The target is a bacterial protein containing a CdiA-CT RNase A domain, and the sequence used here may be just one domain of it.

Target sequence: MNPKSHFLERHGAQTSLESQLGRATNGVNPTTGAQQRTPMAATRFDSHRDQLNAIQRAQTIQRQSGGAVTKATIPYGRRIGEGYSKAGPTYGTSSTATVILTPNGQAITAYPVWGR

The binder was a 126-residue nanobody (VHH), starting from: QVQLVESGGGLVQAGGSLRLSCAASGLTSSVLSVAWFRRAPGKEREFVAAIWLKGGNTYYADSVKGRFTISRDHAKNTVSLQMNSLRPEDTAVYYCAAISTAMALSDIREEFVDYWGQGTRVTVSA

This is the structural model for those sequences.
């Protein structure tokens, strides 16, 4: 089964900063243009490699925690992303990713956390 | 509210052993792991060891691996640090720390700690 890659649409390295500004300001999906209900902090990874690495590290955390973790924090010692804060948006960078997994370890989403 | 109280510190000769305990009260389901940190005189606080409260997996700083053992007693709601083969460089104030962030134990640093204990002093004499 080929899972839909909605987090690539919203957070992938191919997305533009202009489209992320739209998400942060108005809640618009940066790839599709679809209006979301509320503005949200909006970021993109600097590279697909960093996004994949974050997912793999989260899967390891889930195993090590005995399966209890489905939302993992992945800190890096370097910048891994950029984007805009929620509403009234401020540009910033990120050195921390959040990854959300299914109980079976499949990625639901992965995104850099603004200002962290 | 989470409260952490360390005990078991003291003076011991090099090569000796001590067992530290961290009595945890008010632990909520949001606390995921417990770590020990230490601060030697004139130095910054450094990571020593950590344990997942569920699953029980552990992680140790290289400087203590093989000598220290972290464990949890679910019935007493305590986390312990057994310190064997103690050296003068192990002299420090040891702190118990609770972490609510779901991150690898090897990534835990001081800035990710949510709750600290008051510390217990360990002095290792030559």
């Amino acid at each position: 089964m080929n899972p839909k890659s909605h987090f690539l649409e919203r957070h992938g390295a191919q997305t533009s900063l202009e489209s992320q500004l739209g998400r942060a300001t108005n809640g618009v999906n940066p790839t599709t243009g679809a209006q979301q209900r509320t503005p949200m902090a909006a970021t993109r990874f600097d590279s697909h490699r960093d996004q994949l690495n974050a997912i793999q590290r989260a899967q390891t955390i889930q195993r090590q925690s005995g399966g209890a973790v489905t939302k993992a924090t992945i800190p890096y010692g370097r910048r891994i992303g950029e984007g805009y804060s929620k509403a009234g948006p401020t540009y910033g960078t990120s050195s921390t990713a959040t990854v959300i997994l299914t109980p079976n370890g499949q990625a639901i989403t992965a995104y850099p956390v603004w200002g962290r | 509210q989470v409260q952490l109280v360390e005990s078991g510190g003291g003076l011991v000769q090099a090569g000796g052993s001590l067992r530290l305990s961290c009595a945890a009260s008010g632990l909520t389901s949001s606390v995921l792991s417990v770590a020990w940190f230490r601060r030697a005189p004139g130095k910054e606080r450094e990571f020593v060891a950590a344990i997942w409260l569920k699953g029980g997996n552990t992680y140790y700083a290289d400087s203590v691996k093989g000598r220290f053992t972290i464990s949890r007693d679910h019935a007493k709601n305590t986390v312990s640090l057994q310190m064997n083969s103690l050296r003068p460089e192990d002299t420090a104030v040891y702190y118990c720390a609770a972490i609510s962030t779901a991150m690898a134990l090897s990534d835990i640093r001081e800035e990710f700690v949510d709750y600290w204990g008051q510390g217990t002093r360990v002095t290792v004499s030559a």

The site on the target ran from a helix (Arg57, Ile61, Gln64, Ser65) through a loop (Gly66 to Val69) into a strand (Lys71, Ala72, Thr73, Pro75), with Arg116 on a separate loop. All structures and binding effects described here were computed, not measured. Each variant was compared with its parent, meaning the best design up to that point.

## K54Q

Lys54, in the binder's CDR2, only grazed the target's Ser65 and Ala68. Judged against the parent, the K54Q variant's predicted hold on the target was neither firmer nor looser. Gln54 rested against Ala68, and the lysine's charge apparently contributed little. The parent was kept.

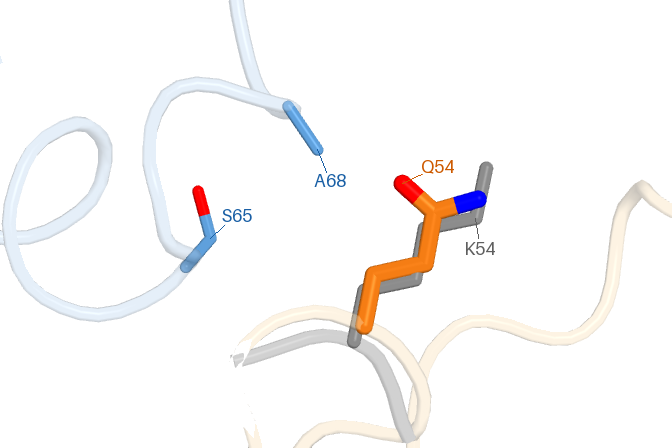
K54Q beside target Ser65 and Ala68, with the old side chain gray, the new one orange and target residues blue. Throughout, dashed lines are the polar contacts of just the one model drawn; the discussion ignores those that don't recur across predictions.

## D107N

Asp107 in CDR3 formed a salt bridge with target Arg57 and lay against Pro75. The modelled effect of D107N on binding was neutral. Asparagine, similar in shape but uncharged, kept the Pro75 contact and gave up the bridge. The ion pair may have barely repaid the cost of stripping water from its charges. Asp107 stayed.

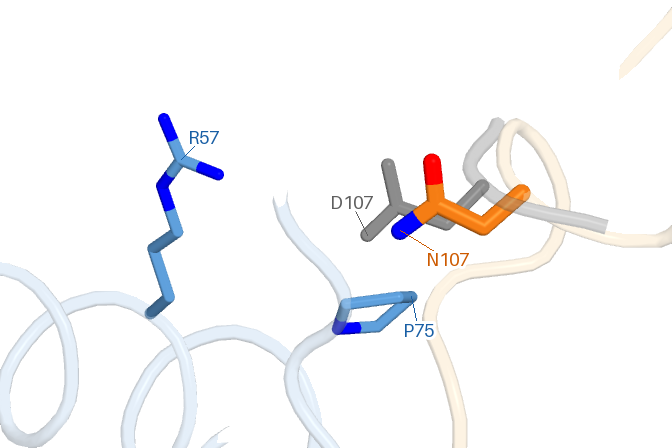
D107N with target Arg57 and Pro75.

## M103I

Met103 in CDR3 also leaned on target Pro75. After M103I, the binder was predicted to bind more tightly, and this variant became the parent. Ile103 touched the same proline, so the contacts alone did not explain the gain. Possibly the stiffer, beta-branched isoleucine had less freedom to lose on binding than methionine.

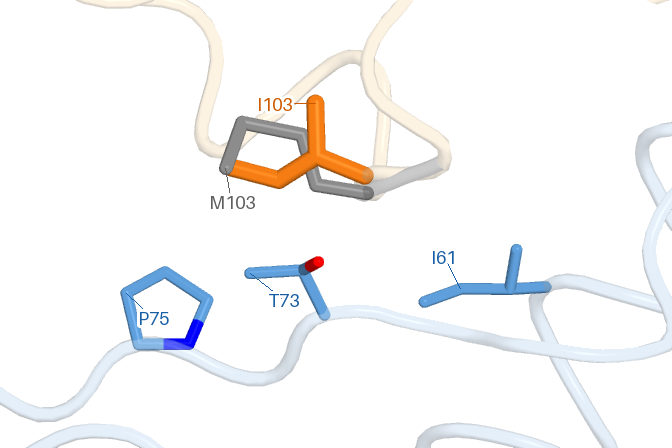
M103I with target Ile61, Thr73 and Pro75.

## W52R

Trp52 in CDR2 spread across target Ile61, Gln64, Ser65 and Val69, where the helix meets the loop. The W52R mutation severely compromised predicted affinity and was dropped. The variant could not be placed reliably on the target, leaving no new contacts to read. A flexible, charged side chain was probably a poor substitute for a broad ring on this partly nonpolar patch.

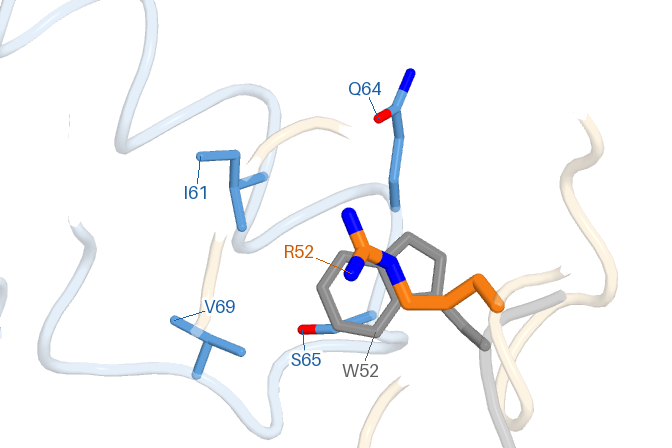
W52R with target Ile61, Gln64, Ser65 and Val69.

## W52L

W52L put an aliphatic side chain in place of the same tryptophan and its contacts with the target's helix and Val69. The computed affinity trailed the parent's by a wide margin, and Trp52 was retained. No convincing bound arrangement emerged. Hydrophobicity alone seemed insufficient, perhaps because leucine lacks the ring's reach and flat face.

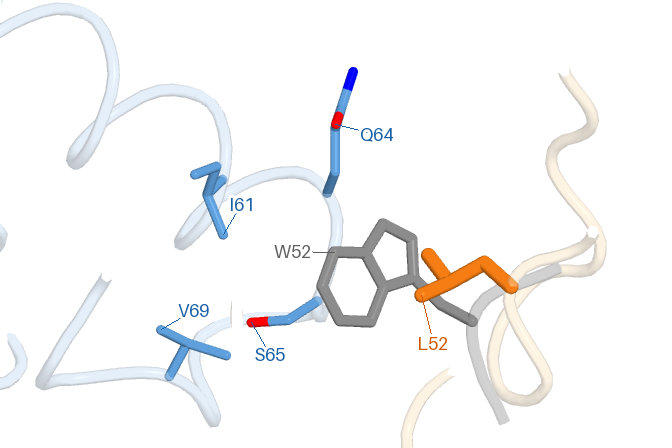
W52L with target Ile61, Gln64, Ser65 and Val69.

## W52Q/K54Q

Glutamine replaced both Trp52, which covered the patch around target Ile61, and Lys54, which in this parent lay against target Ala68. The double variant's modelled grip was far looser than the parent's, so it was set aside. Its position on the target was uncertain. Since K54Q had been neutral earlier, losing the tryptophan was the likelier cause.

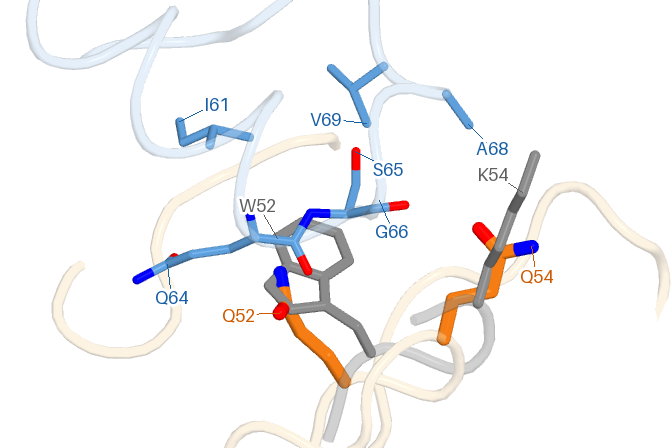
W52Q/K54Q with target Ile61, Gln64, Ser65, Gly66, Ala68 and Val69.

## G55S

Gly55 in CDR2 made only glancing contact with target Ser65 and Gly66. The predicted effect of G55S on binding was favorable, and it was carried forward.

Ser55 hydrogen-bonded to the backbone of target Gln64 and settled against Ser65. Nearby, binder Lys54 gained a hydrogen bond to the backbone of target Gly66, while binder Asn57 lost its packing against Gln64 but kept its hydrogen bond. Backbone carbonyls at the end of a helix often lack partners, which may be why a small donor suited this spot.

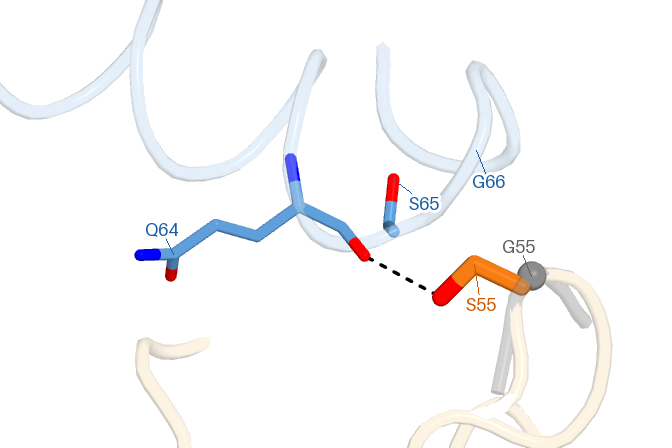
G55S with target Gln64, Ser65 and Gly66.

## W52N

In the new parent, Trp52 still covered target Ile61, Gln64, Ser65 and Val69. After W52N, the binder was expected to bind much more loosely, and the mutation was discarded. There was no dependable model of the complex. Short, polar asparagine presumably could not replace the surface that the ring had supplied.

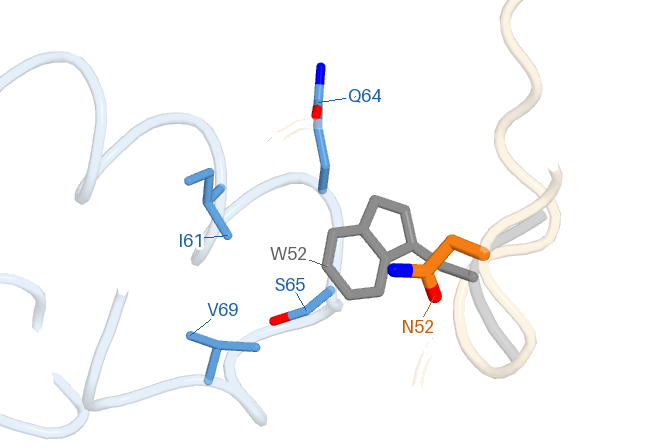
W52N with target Ile61, Gln64, Ser65 and Val69.

## A102G/F112Y

In CDR3, Ala102 touched target Val69 and shared a backbone-to-backbone hydrogen bond with Thr73, whereas Phe112 had no consistent target contact. Together, the A102G/F112Y mutations boosted predicted affinity, and both passed into the parent.

Gly102 kept the backbone bond but lost the Val69 contact, Tyr112 brushed target Thr73 and Pro75, and Leu32 in CDR1 came to rest on target Ala68. Removing a methyl group may have let the binder seat differently, or the tyrosine may have helped at the rim. Neither mutation was tried alone, so the credit could not be assigned.

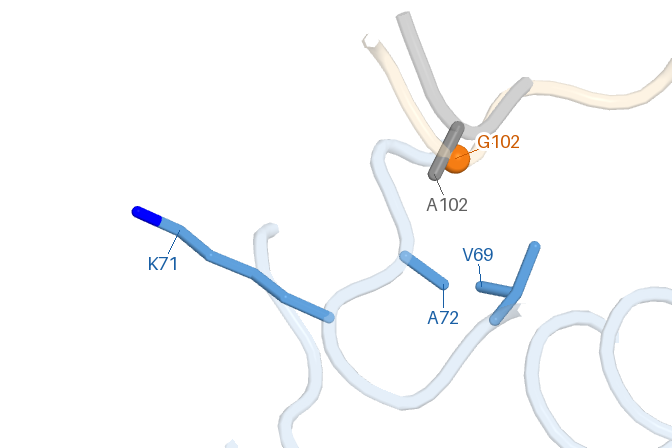
A102G with target Val69, Lys71 and Ala72.

## N57S

Asn57 in CDR2 hydrogen-bonded to the backbone of target Gln64. The affinity computed for N57S roughly equalled that of the parent, which stayed in place. Ser57 bonded to the same backbone, suggesting that either small polar side chain could do the job.

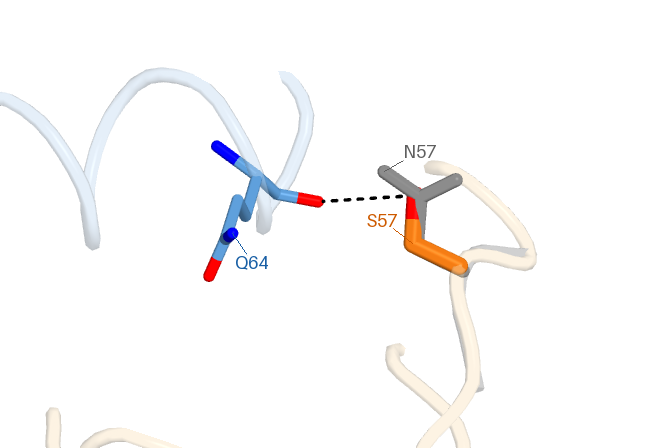
N57S with target Gln64.

## S55N

Binder Ser55 bonded to the backbone of target Gln64 and sat against Ser65. Compared with the parent, the S55N variant's predicted hold was essentially unchanged. Asn55 preserved the hydrogen bond and shifted its packing to target Gly66. That fitted the idea that the bond mattered more than the exact neighbor. Ser55 was kept.

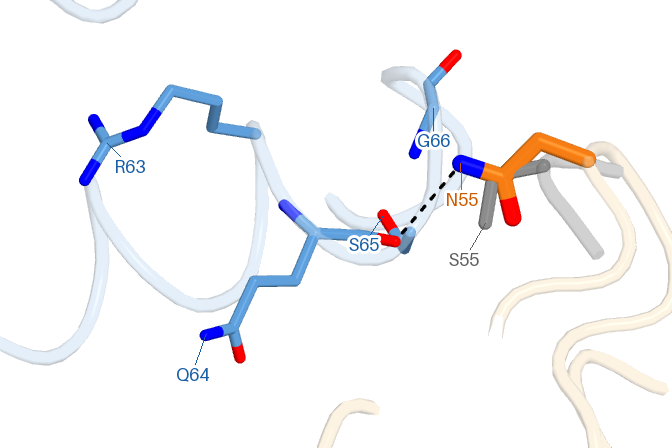
S55N with target Arg63, Gln64, Ser65 and Gly66.

## W52K

W52K exchanged the ring lying over target Ile61, Gln64, Ser65 and Val69 for a long, positively charged chain. Its modelled effect on binding was strongly detrimental, and the parent stood. No trustworthy placement was obtained. Charge was unlikely to be the whole explanation, because uncharged leucine and asparagine had also fared badly.

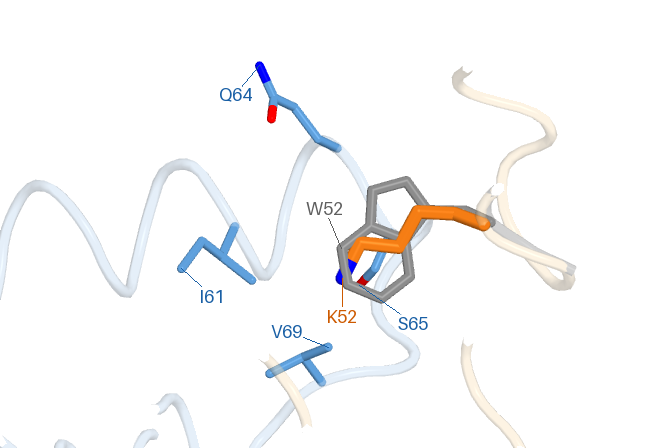
W52K laid onto the earlier design's pose, with target Ile61, Gln64, Ser65 and Val69.

## W52Y/K54R

This pair changed Trp52, on its usual patch, and Lys54, which touched target Gly66 and Ala68 and bonded to the Gly66 backbone. After W52Y/K54R, the binder was predicted to bind about as before, so neither mutation was adopted.

Tyr52 lay against target Gln64 and Ser65 without the contacts to Ile61 and Val69. Arg54 kept the backbone bond and the Ala68 contact. Tyrosine was tolerated where nonaromatic residues had not been, which pointed to a flat ring against the helix end as the important feature. Some compensation from Arg54 could not be excluded.

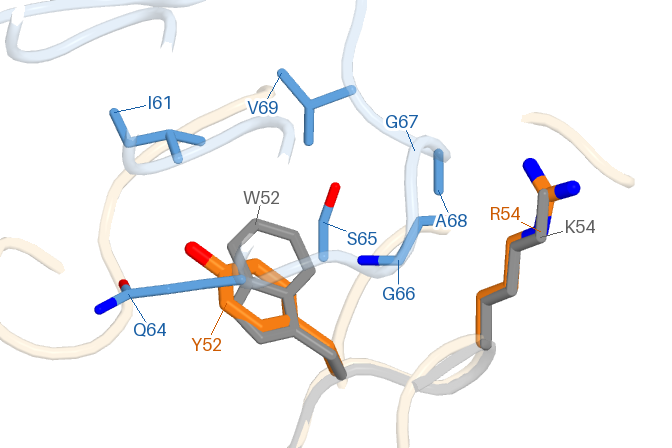
W52Y/K54R with target Ile61, Gln64, Ser65, Gly66, Gly67, Ala68 and Val69.

## K54L

Binder Lys54 lay along target Gly66 and Ala68, hydrogen-bonding to the glycine's backbone. The K54L mutation left predicted affinity about where it was, and lysine remained. Leu54 touched both residues without the hydrogen bond. Either that bond was worth little, or nonpolar packing made up for it.

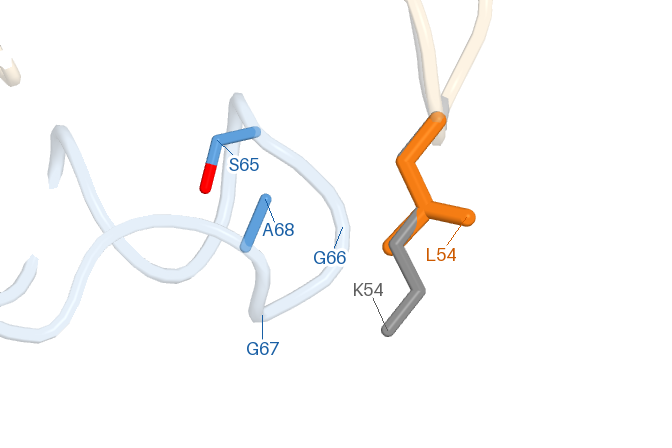
K54L with target Ser65, Gly66, Gly67 and Ala68.

## E111Q

In this parent, Glu111 in CDR3 formed a salt bridge with target Arg116. The affinity predicted for E111Q was on a par with the parent's, and the mutation was not taken up. Gln111 had no lasting target contact, so this ion pair, like the one at binder position 107, appeared dispensable.

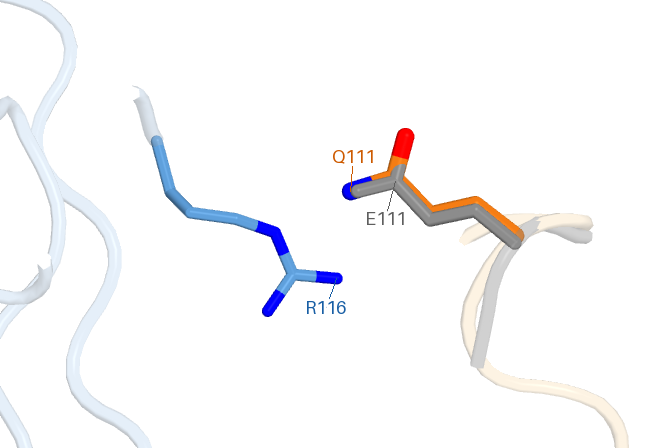
E111Q with target Arg116.

## The best design and what the target wanted

The best design carried G55S/A102G/M103I/F112Y. Its predicted binding was far better than that of the starting design, and its interface was modelled with confidence.

Final sequence: QVQLVESGGGLVQAGGSLRLSCAASGLTSSVLSVAWFRRAPGKEREFVAAIWLKSGNTYYADSVKGRFTISRDHAKNTVSLQMNSLRPEDTAVYYCAAISTGIALSDIREEYVDYWGQGTRVTVSA

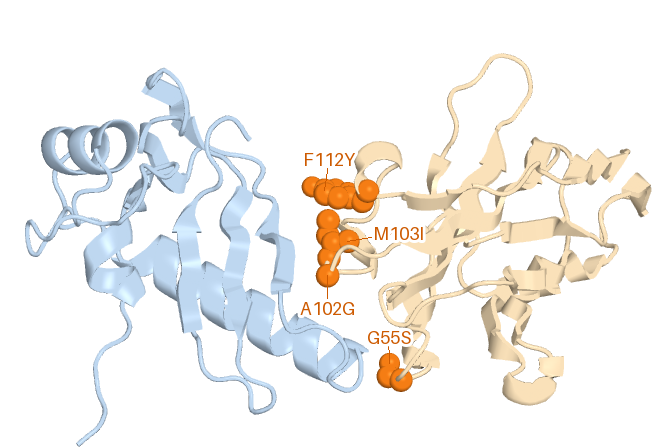
The whole final complex, with the target pale blue, the binder pale orange and side chains that differ from the start as orange spheres.

Above all, the predictions favored an aromatic ring at binder position 52, against the end of the target's helix. Tryptophan served, as did tyrosine when paired with Arg54. Beside it, they favored small hydrogen-bonding residues directed at the backbone of target Gln64: serine or asparagine rather than glycine at 55, and either of those two at 57.

Along the target's strand, they favored isoleucine over methionine at binder position 103, against Pro75. They also favored Gly102 and Tyr112 as a pair, with the backbone bond from position 102 to target Thr73 preserved. Binder Thr101 and Ala104 contacted target Thr73 and Ile61, respectively, but were never varied.

Binder position 54 accepted several chemistries, and the salt bridges from 107 and 111 could each be removed singly at little predicted cost. The change to avoid was a nonaromatic residue at 52, whether charged, polar or aliphatic.